The target is a GFA family protein from Pseudomonadota, and the sequence used may represent a single domain. Its binding site consists mostly of loops around a few strand residues, and mixes nonpolar patches with several glutamates.

Target sequence: MSKYTGSCHCGGVRFAIETEAPLGPYFRCNCSLCSRKSAVMGAAPRAALRITAGEELISTYTWNTGEAQHYFCKRCGIYTHHVMRGETQTVGLNMACIDGFDVFSLGDVPVGNGRQEWSVVEGRAS

The binder is an 81-residue, three-helix minibinder that meets this site mainly through its first helix.

Starting binder sequence: GGHSPKAILRAYTFLYAQIRYLLAKRGMTLEMSREDFEEFKRELRELAEEAAGASQEEVERMAEEFLERFARKLRERRAAQ

In silico complex, binder last:
């Protein structure tokens, strides 16, 4: 069973992910928020994520009135993880925060259309 | 058969992430109503039960087939409206 650890930049927020699966595949997202976070993202079951230090340093940002909750260290500003809109069993991860993982060693990392990929729209289009 | 709930959840998480990866890689989007998205999640959970015992390569193939099938379903619904 694979086990991962990670942290924000200042080290105040620390976490562990206990899963048998890789955290990939990896991708980026072009939605308004993700374009500013500029993160390469992975995923894991939410139940596998455990905050091991600095829970009091975790700030939450929610936008677009959905269930998406983005977590940041309020001391250094680094986004660490998020709960995806409409899918609460999966946690998204800033792979740059994972100990021992070098996001710059990845080759081509596709960019998803985060503005429309999961949108729910009244009427004929979502 | 009967895989553990943890194994099924792992398969579901991987399938979900793999579909997002495929959408990104292919430049595709799925435009779904709220009801479509609930159906998408339900069907993907059902697939995860089967995927829990499969190799990673098999699960990747299952995700691709699911995406193509579900995208076709959405397209047919839109044409019928």

All structures and outcomes described here are model predictions, not experimental results. Each variant carries mutations in the binder and is compared with its parent, the best design up to that point.

## Variant 1: positions 20 and 30

Mutating arginine 20 to methionine and leucine 30 to lysine weakens the modelled interaction. In the parent, Arg20 on helix 1 lies against target Phe27 and Trp118 and forms a salt bridge with Glu117, while loop residue Leu30 only grazes the target. Methionine cannot make that bridge, but the variant has no reliable pose, so the cause remains open.

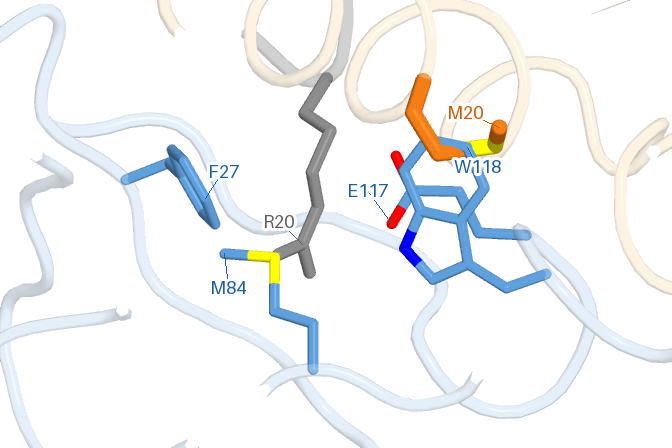
Arginine 20 to methionine, overlaid on the parent's pose, with the old side chain in gray, the new one in orange, and target Phe27, Met84, Glu117 and Trp118 in blue. Only one of the repeated predictions is pictured each time, with dashes for its possible hydrogen bonds; the text counts only contacts that most of the models share.

## Variant 2: positions 16 and 56

With tyrosine 16 to phenylalanine and glutamine 56 to tryptophan, the design is superior by the score. On helix 1, Phe16 keeps target Glu87 and Trp118 but loses Met84. On helix 3, Gln56 hardly reaches target Pro22, whereas Trp56 covers both Ala21 and Pro22, and binder Phe14 joins it at the proline. Aromatic rings plausibly suit this nonpolar patch, although neither mutation is tested alone. Both are carried forward.

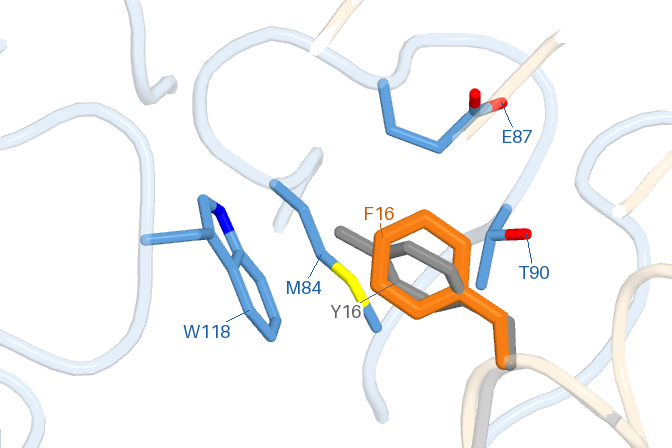
Tyrosine 16 to phenylalanine, beside target Met84, Glu87, Thr90 and Trp118.

## Variant 3: positions 31 and 37

Glutamate 31 to arginine with phenylalanine 37 to tyrosine leaves predicted affinity about the same. Loop position 31 has little target contact in either form. On helix 2, Tyr37 stays against target Gly86 and exchanges packing on Trp118 for a hydrogen bond to the Arg85 backbone, perhaps an even trade. The parent is retained.

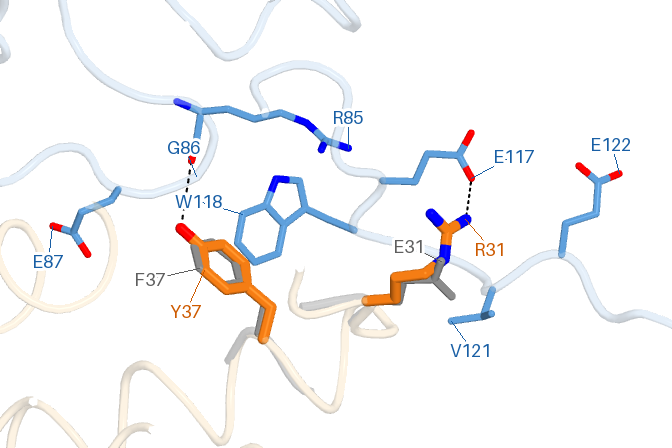
Phenylalanine 37 to tyrosine and glutamate 31 to arginine, with target Arg85, Gly86, Trp118 and Val121.

## Variant 4: positions 29 and 30

The modelled interaction gets much weaker on changing threonine 29 to histidine and leucine 30 to arginine. In the parent's loop, Thr29 rests on target Gln116 and Glu117, and Leu30 shares a backbone hydrogen bond with Glu117. The larger side chains may disturb this fit, but the variant cannot be placed with confidence.

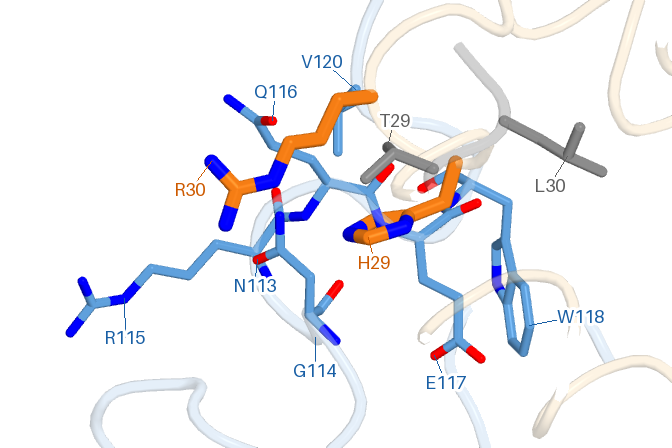
Threonine 29 to histidine and leucine 30 to arginine, overlaid on the parent's pose near target Gln116, Glu117 and Trp118.

## Variant 5: positions 33 and 81

Serine 33 to tryptophan plus glutamine 81 to isoleucine is expected to reduce affinity sharply. In the parent, loop residue Ser33 only brushes target Val121, and the terminal Gln81 skims target Ala125 and Ser126. No dependable pose emerges, and these marginal contacts do not explain the loss.

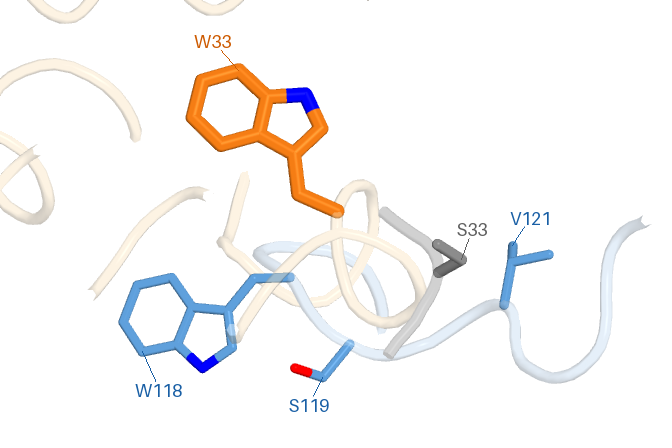
Serine 33 to tryptophan, overlaid on the parent's pose beside target Trp118, Ser119 and Val121.

## Variant 6: positions 24, 33 and 37

Combining alanine 24 to tryptophan, serine 33 to glutamate and phenylalanine 37 to methionine gives a design far inferior by the score. The parent's Ala24, on helix 1, sits against target Pro110, and its Phe37 against target Gly86 and Trp118. Crowding at the first position or losing the ring at the second could be responsible, though the new binding geometry is uncertain.

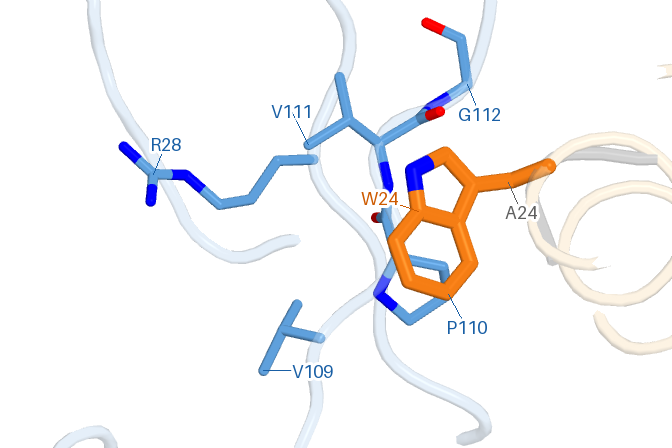
Alanine 24 to tryptophan, overlaid on the parent's pose near target Arg28, Pro110 and Val111.

## Variant 7: positions 9 and 41

Leucine 9 to glycine and lysine 41 to tyrosine together greatly weaken the modelled interaction. The parent's Leu9 contacts target Pro45 and Gln89, and its Lys41, on helix 2, hydrogen-bonds to the backbone of target Gly86. Glycine removes a packing side chain and may loosen helix 1, while tyrosine replaces the bonding amine. Without a trustworthy pose, both explanations are tentative.

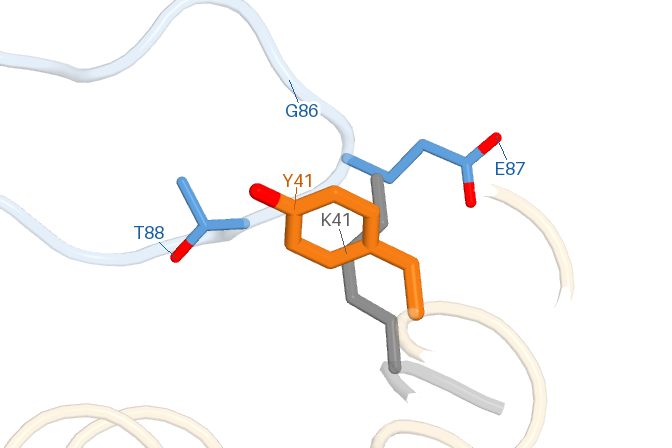
Lysine 41 to tyrosine, beside target Gly86, Glu87 and Thr88.

## Variant 8: positions 16, 20 and 56

A large reduction in affinity is expected from phenylalanine 16 to tyrosine, arginine 20 to methionine and tryptophan 56 to glutamine. The result is the starting sequence with Met20 as its only change, and it finds no convincing pose. It lacks both the ring that covers target Ala21 and Pro22 and the charge that pairs with target Glu117, losses that may compound each other.

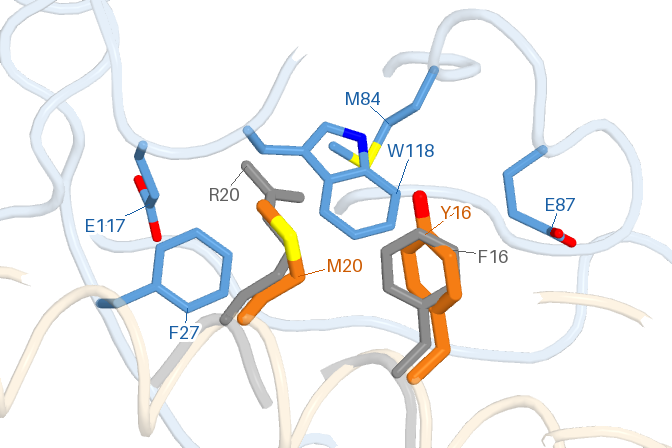
Arginine 20 to methionine and phenylalanine 16 to tyrosine, with target Phe27, Met84, Glu87, Glu117 and Trp118.

## Variant 9: positions 10, 13 and 20

Arginine 10 to aspartate, threonine 13 to valine and arginine 20 to methionine make the modelled interaction much stronger. All three lie on helix 1. Where Arg10 forms a salt bridge with target Glu20, the shorter Asp10 hydrogen-bonds to target Thr19 and the Glu20 backbone. Binder Lys6 and Trp56 also gain hydrogen bonds, to the backbones of target Glu18 and Glu20 respectively.

Val13 trades target Ala43 for Thr90, and Met20 keeps target Phe27 and Met84 but loses Trp118 and Glu117. The new hydrogen bonds may outweigh those losses. This variant becomes the parent.

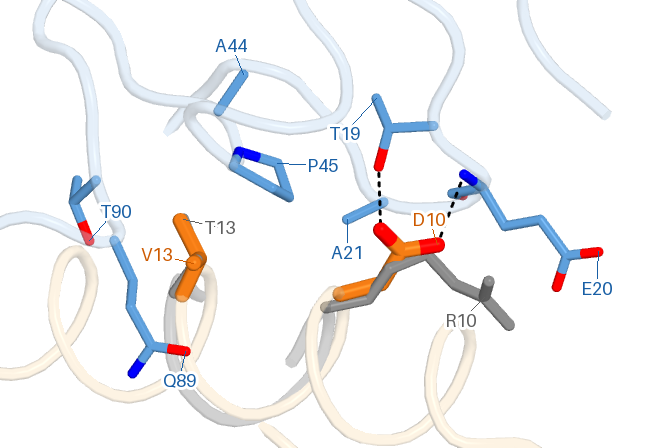
Threonine 13 to valine and arginine 10 to aspartate, with target Thr19, Glu20, Ala44, Pro45 and Thr90.

## Variant 10: positions 12, 14 and 30

The variant carrying tyrosine 12 to phenylalanine, phenylalanine 14 to tyrosine and leucine 30 to glycine is far inferior by the score. On helix 1, Phe12 still touches target Glu87 but cannot hydrogen-bond to it, while Tyr14 keeps target Ala21 and Pro22. The missing bond, a hydroxyl near a nonpolar patch and a more flexible loop at Gly30 could each contribute.

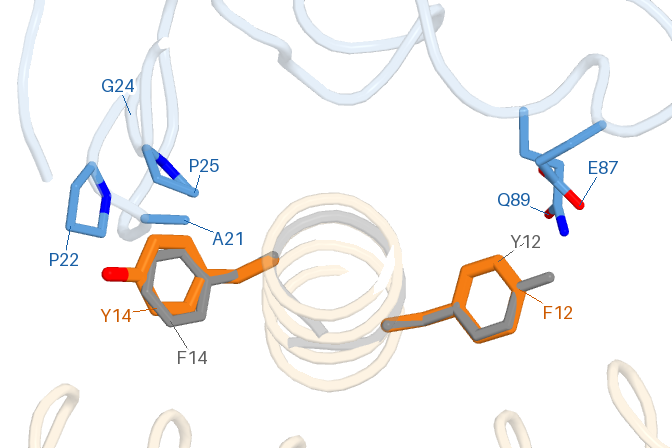
Phenylalanine 14 to tyrosine and tyrosine 12 to phenylalanine, with target Ala21, Pro22, Pro25 and Glu87.

## Variant 11: positions 16, 32 and 56

Phenylalanine 16 to lysine, methionine 32 to valine and tryptophan 56 to tyrosine are expected to reduce affinity greatly. Lys16 lies against target Glu87 without forming a salt bridge, loop residue Val32 loses target Val120, and Tyr56 keeps its hydrogen bond but no longer packs against target Glu20. Binder Lys6 and Asp10 also lose their bonds to target Glu18 and Thr19, which new contacts elsewhere apparently fail to offset.

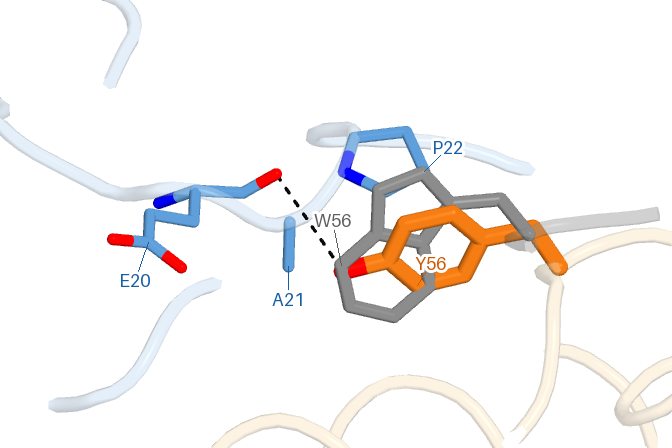
Tryptophan 56 to tyrosine, beside target Glu20, Ala21 and Pro22.

## Variant 12: positions 13, 20 and 31

Valine 13 to threonine, methionine 20 to arginine and glutamate 31 to arginine are expected to enhance affinity. Thr13 regains target Ala43 while holding Ala44, Pro45 and Thr90. Arg20 restores the salt bridge with target Glu117 and still covers Phe27 and Met84, whereas Arg31 remains peripheral. All three are carried forward.

Because positions 13 and 20 are back to their starting residues, Asp10 is the likeliest source of the gain in variant 9.

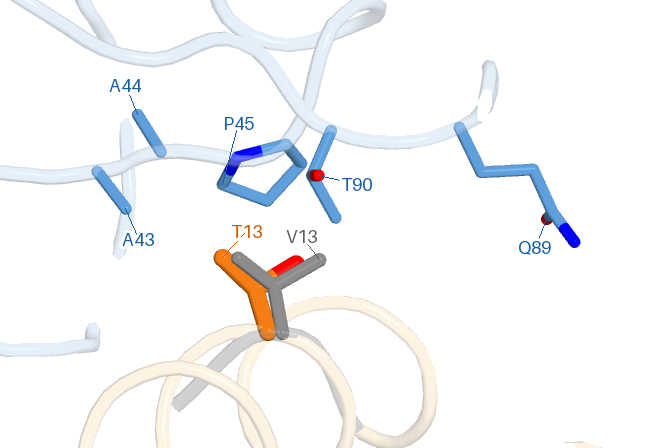
Valine 13 to threonine, among target Ala43, Ala44, Pro45, Gln89 and Thr90.

## Variant 13: positions 14 and 37

With phenylalanine 14 to arginine and phenylalanine 37 to leucine, the modelled interaction gets much weaker. Arg14 keeps target Pro22 and Pro25 and adds a hydrogen bond to the Gly24 backbone, but burying a charge there may be costly. Leu37 exchanges target Gly86 and Trp118 for Val120, and binder Asp10 loses its bond to the backbone of target Glu20.

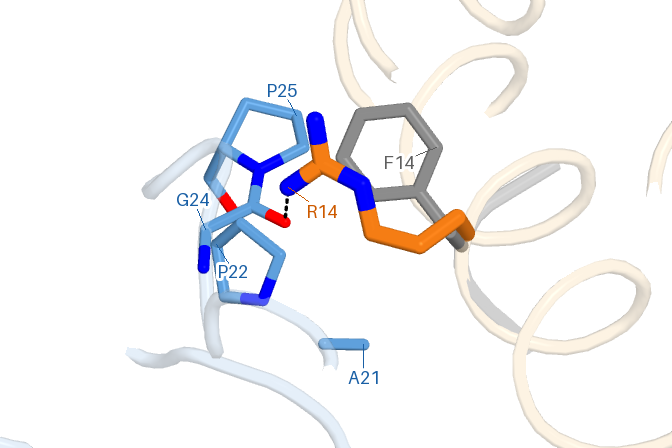
Phenylalanine 14 to arginine, beside target Ala21, Pro22, Gly24 and Pro25.

## Variant 14: positions 13 and 29

Changing threonine 13 to tryptophan and threonine 29 to arginine yields a far inferior design by the score. The parent's Thr13 is surrounded by target Ala43, Ala44, Pro45 and Thr90, which probably leaves no room for an indole ring. Arg29 may also upset the loop's contact with target Gln116 and Glu117, but the variant's placement is unresolved.

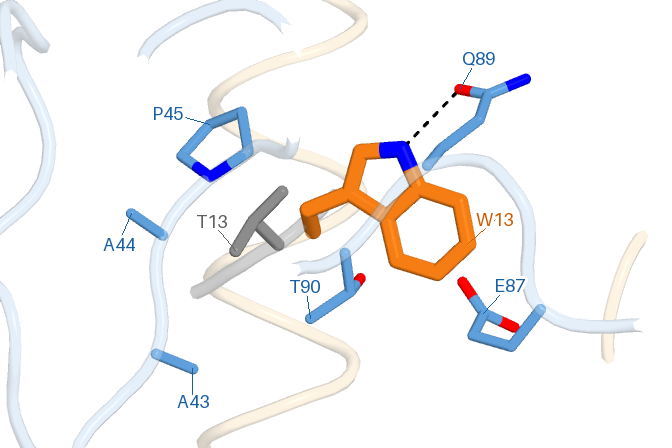
Threonine 13 to tryptophan, with target Ala43, Ala44, Pro45 and Thr90.

## Variant 15: positions 14, 17 and 37

Reduced affinity is predicted for phenylalanine 14 to tyrosine, alanine 17 to leucine and phenylalanine 37 to leucine. On helix 1, Leu17 reaches target Gly24, Pro25, Phe27 and Ala43, a surface that alanine scarcely meets. However, Tyr14 loses target Pro25, Leu37 loses target Gly86, and binder Tyr12 and Thr13 both leave target Thr90. The added bulk may shift the helix at the expense of existing contacts.

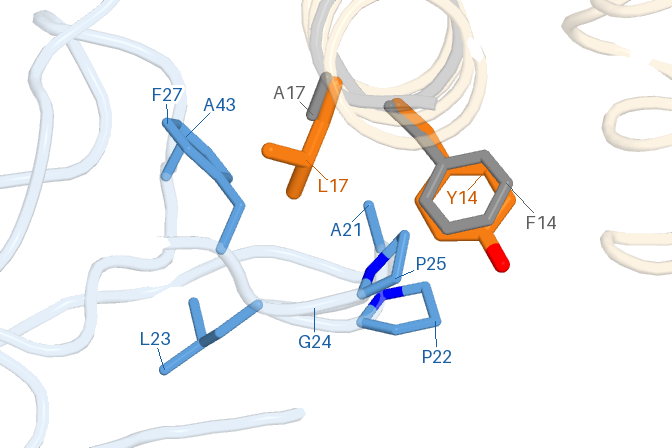
Phenylalanine 14 to tyrosine and alanine 17 to leucine, with target Pro22, Gly24, Pro25, Phe27 and Ala43.

## Variant 16: positions 13, 29 and 79

The combination of threonine 13 to valine, threonine 29 to proline and alanine 79 to arginine is inferior by the score. Val13 gives up target Ala43 and Thr90, and Pro29 loses the threonine's hold on target Gln116 and Glu117. Position 79, on helix 3, makes no lasting contact in either form, so the first two mutations are the likelier causes.

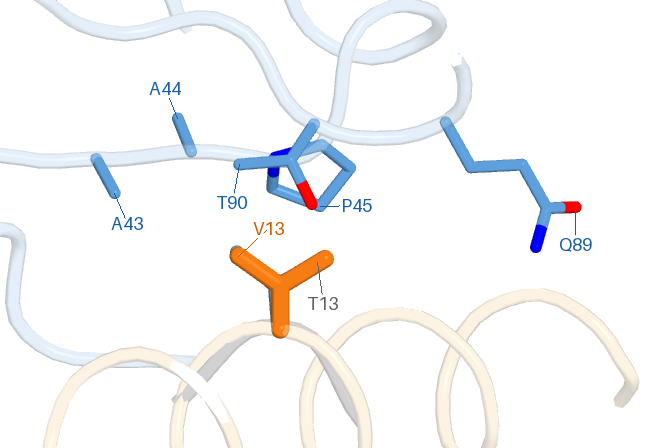
Threonine 13 to valine, among target Ala43, Ala44, Pro45, Gln89 and Thr90.

## Variant 17: positions 6, 30 and 40

Lysine 6 to tyrosine, leucine 30 to tyrosine and phenylalanine 40 to arginine leave the modelled interaction much weaker. Early in helix 1, Tyr6 touches target Glu20 but loses the lysine's contact with target Met1 and its bond to the Glu18 backbone. Tyr30 gains a backbone hydrogen bond with target Ser119, and Arg40, on helix 2, meets target Trp118. These gains may not repay the losses at position 6, and replacing Phe40 could also disturb the binder's own packing.

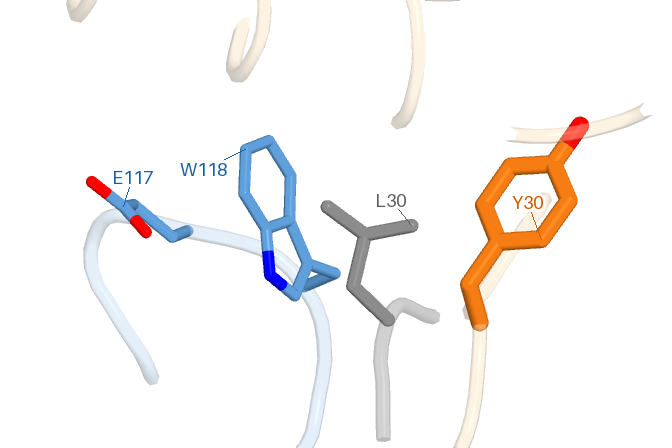
Leucine 30 to tyrosine, beside target Glu117 and Trp118.

## Overall result and site preferences

Variant 12 is the best design and is far superior to the start by the score. Its net mutations are arginine 10 to aspartate, tyrosine 16 to phenylalanine, glutamate 31 to arginine and glutamine 56 to tryptophan, and its interface is predicted with confidence.

Final binder sequence: GGHSPKAILDAYTFLFAQIRYLLAKRGMTLRMSREDFEEFKRELRELAEEAAGASWEEVERMAEEFLERFARKLRERRAAQ

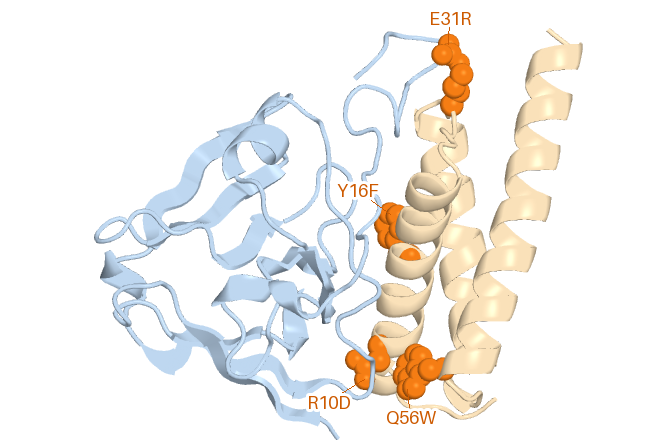
The final complex, with the target in pale blue, the binder in pale orange and the side chains that differ from the start as orange spheres.

The predictions favor an interface carried by helix 1, with Lys6 and Asp10 hydrogen-bonding along target Glu18 to Glu20. Beside them, aromatic Phe14, Tyr21 and, from helix 3, Trp56 cover the target's nonpolar Ala21, Pro22 and Pro25. Position 13 suits a small side chain, with threonine apparently preferred to valine, against target Ala43 to Pro45. Tyr12 and Phe16 flank target Glu87, the tyrosine supplying a hydrogen bond. Arg20 combines nonpolar packing with a salt bridge to target Glu117, although methionine is tolerated alongside Asp10 and Val13. Further support comes from Thr29 on target Gln116 and Glu117, Phe37 on target Gly86 and Trp118, and Lys41 on the backbone of target Gly86.

The predictions disfavor variants with bulky residues at binder positions 13, 17 or 24, positive charge at 14 or 16, nonaromatic residues at 37, or replacements of Lys6, Leu9, Tyr12, Thr29, Leu30 or Trp56. Since the mutations are tested in groups, each of these preferences is an inference. Overall, the predictions favor keeping the hydrogen bonds to the target's backbone and the aromatic cover on its prolines over adding contacts that displace them.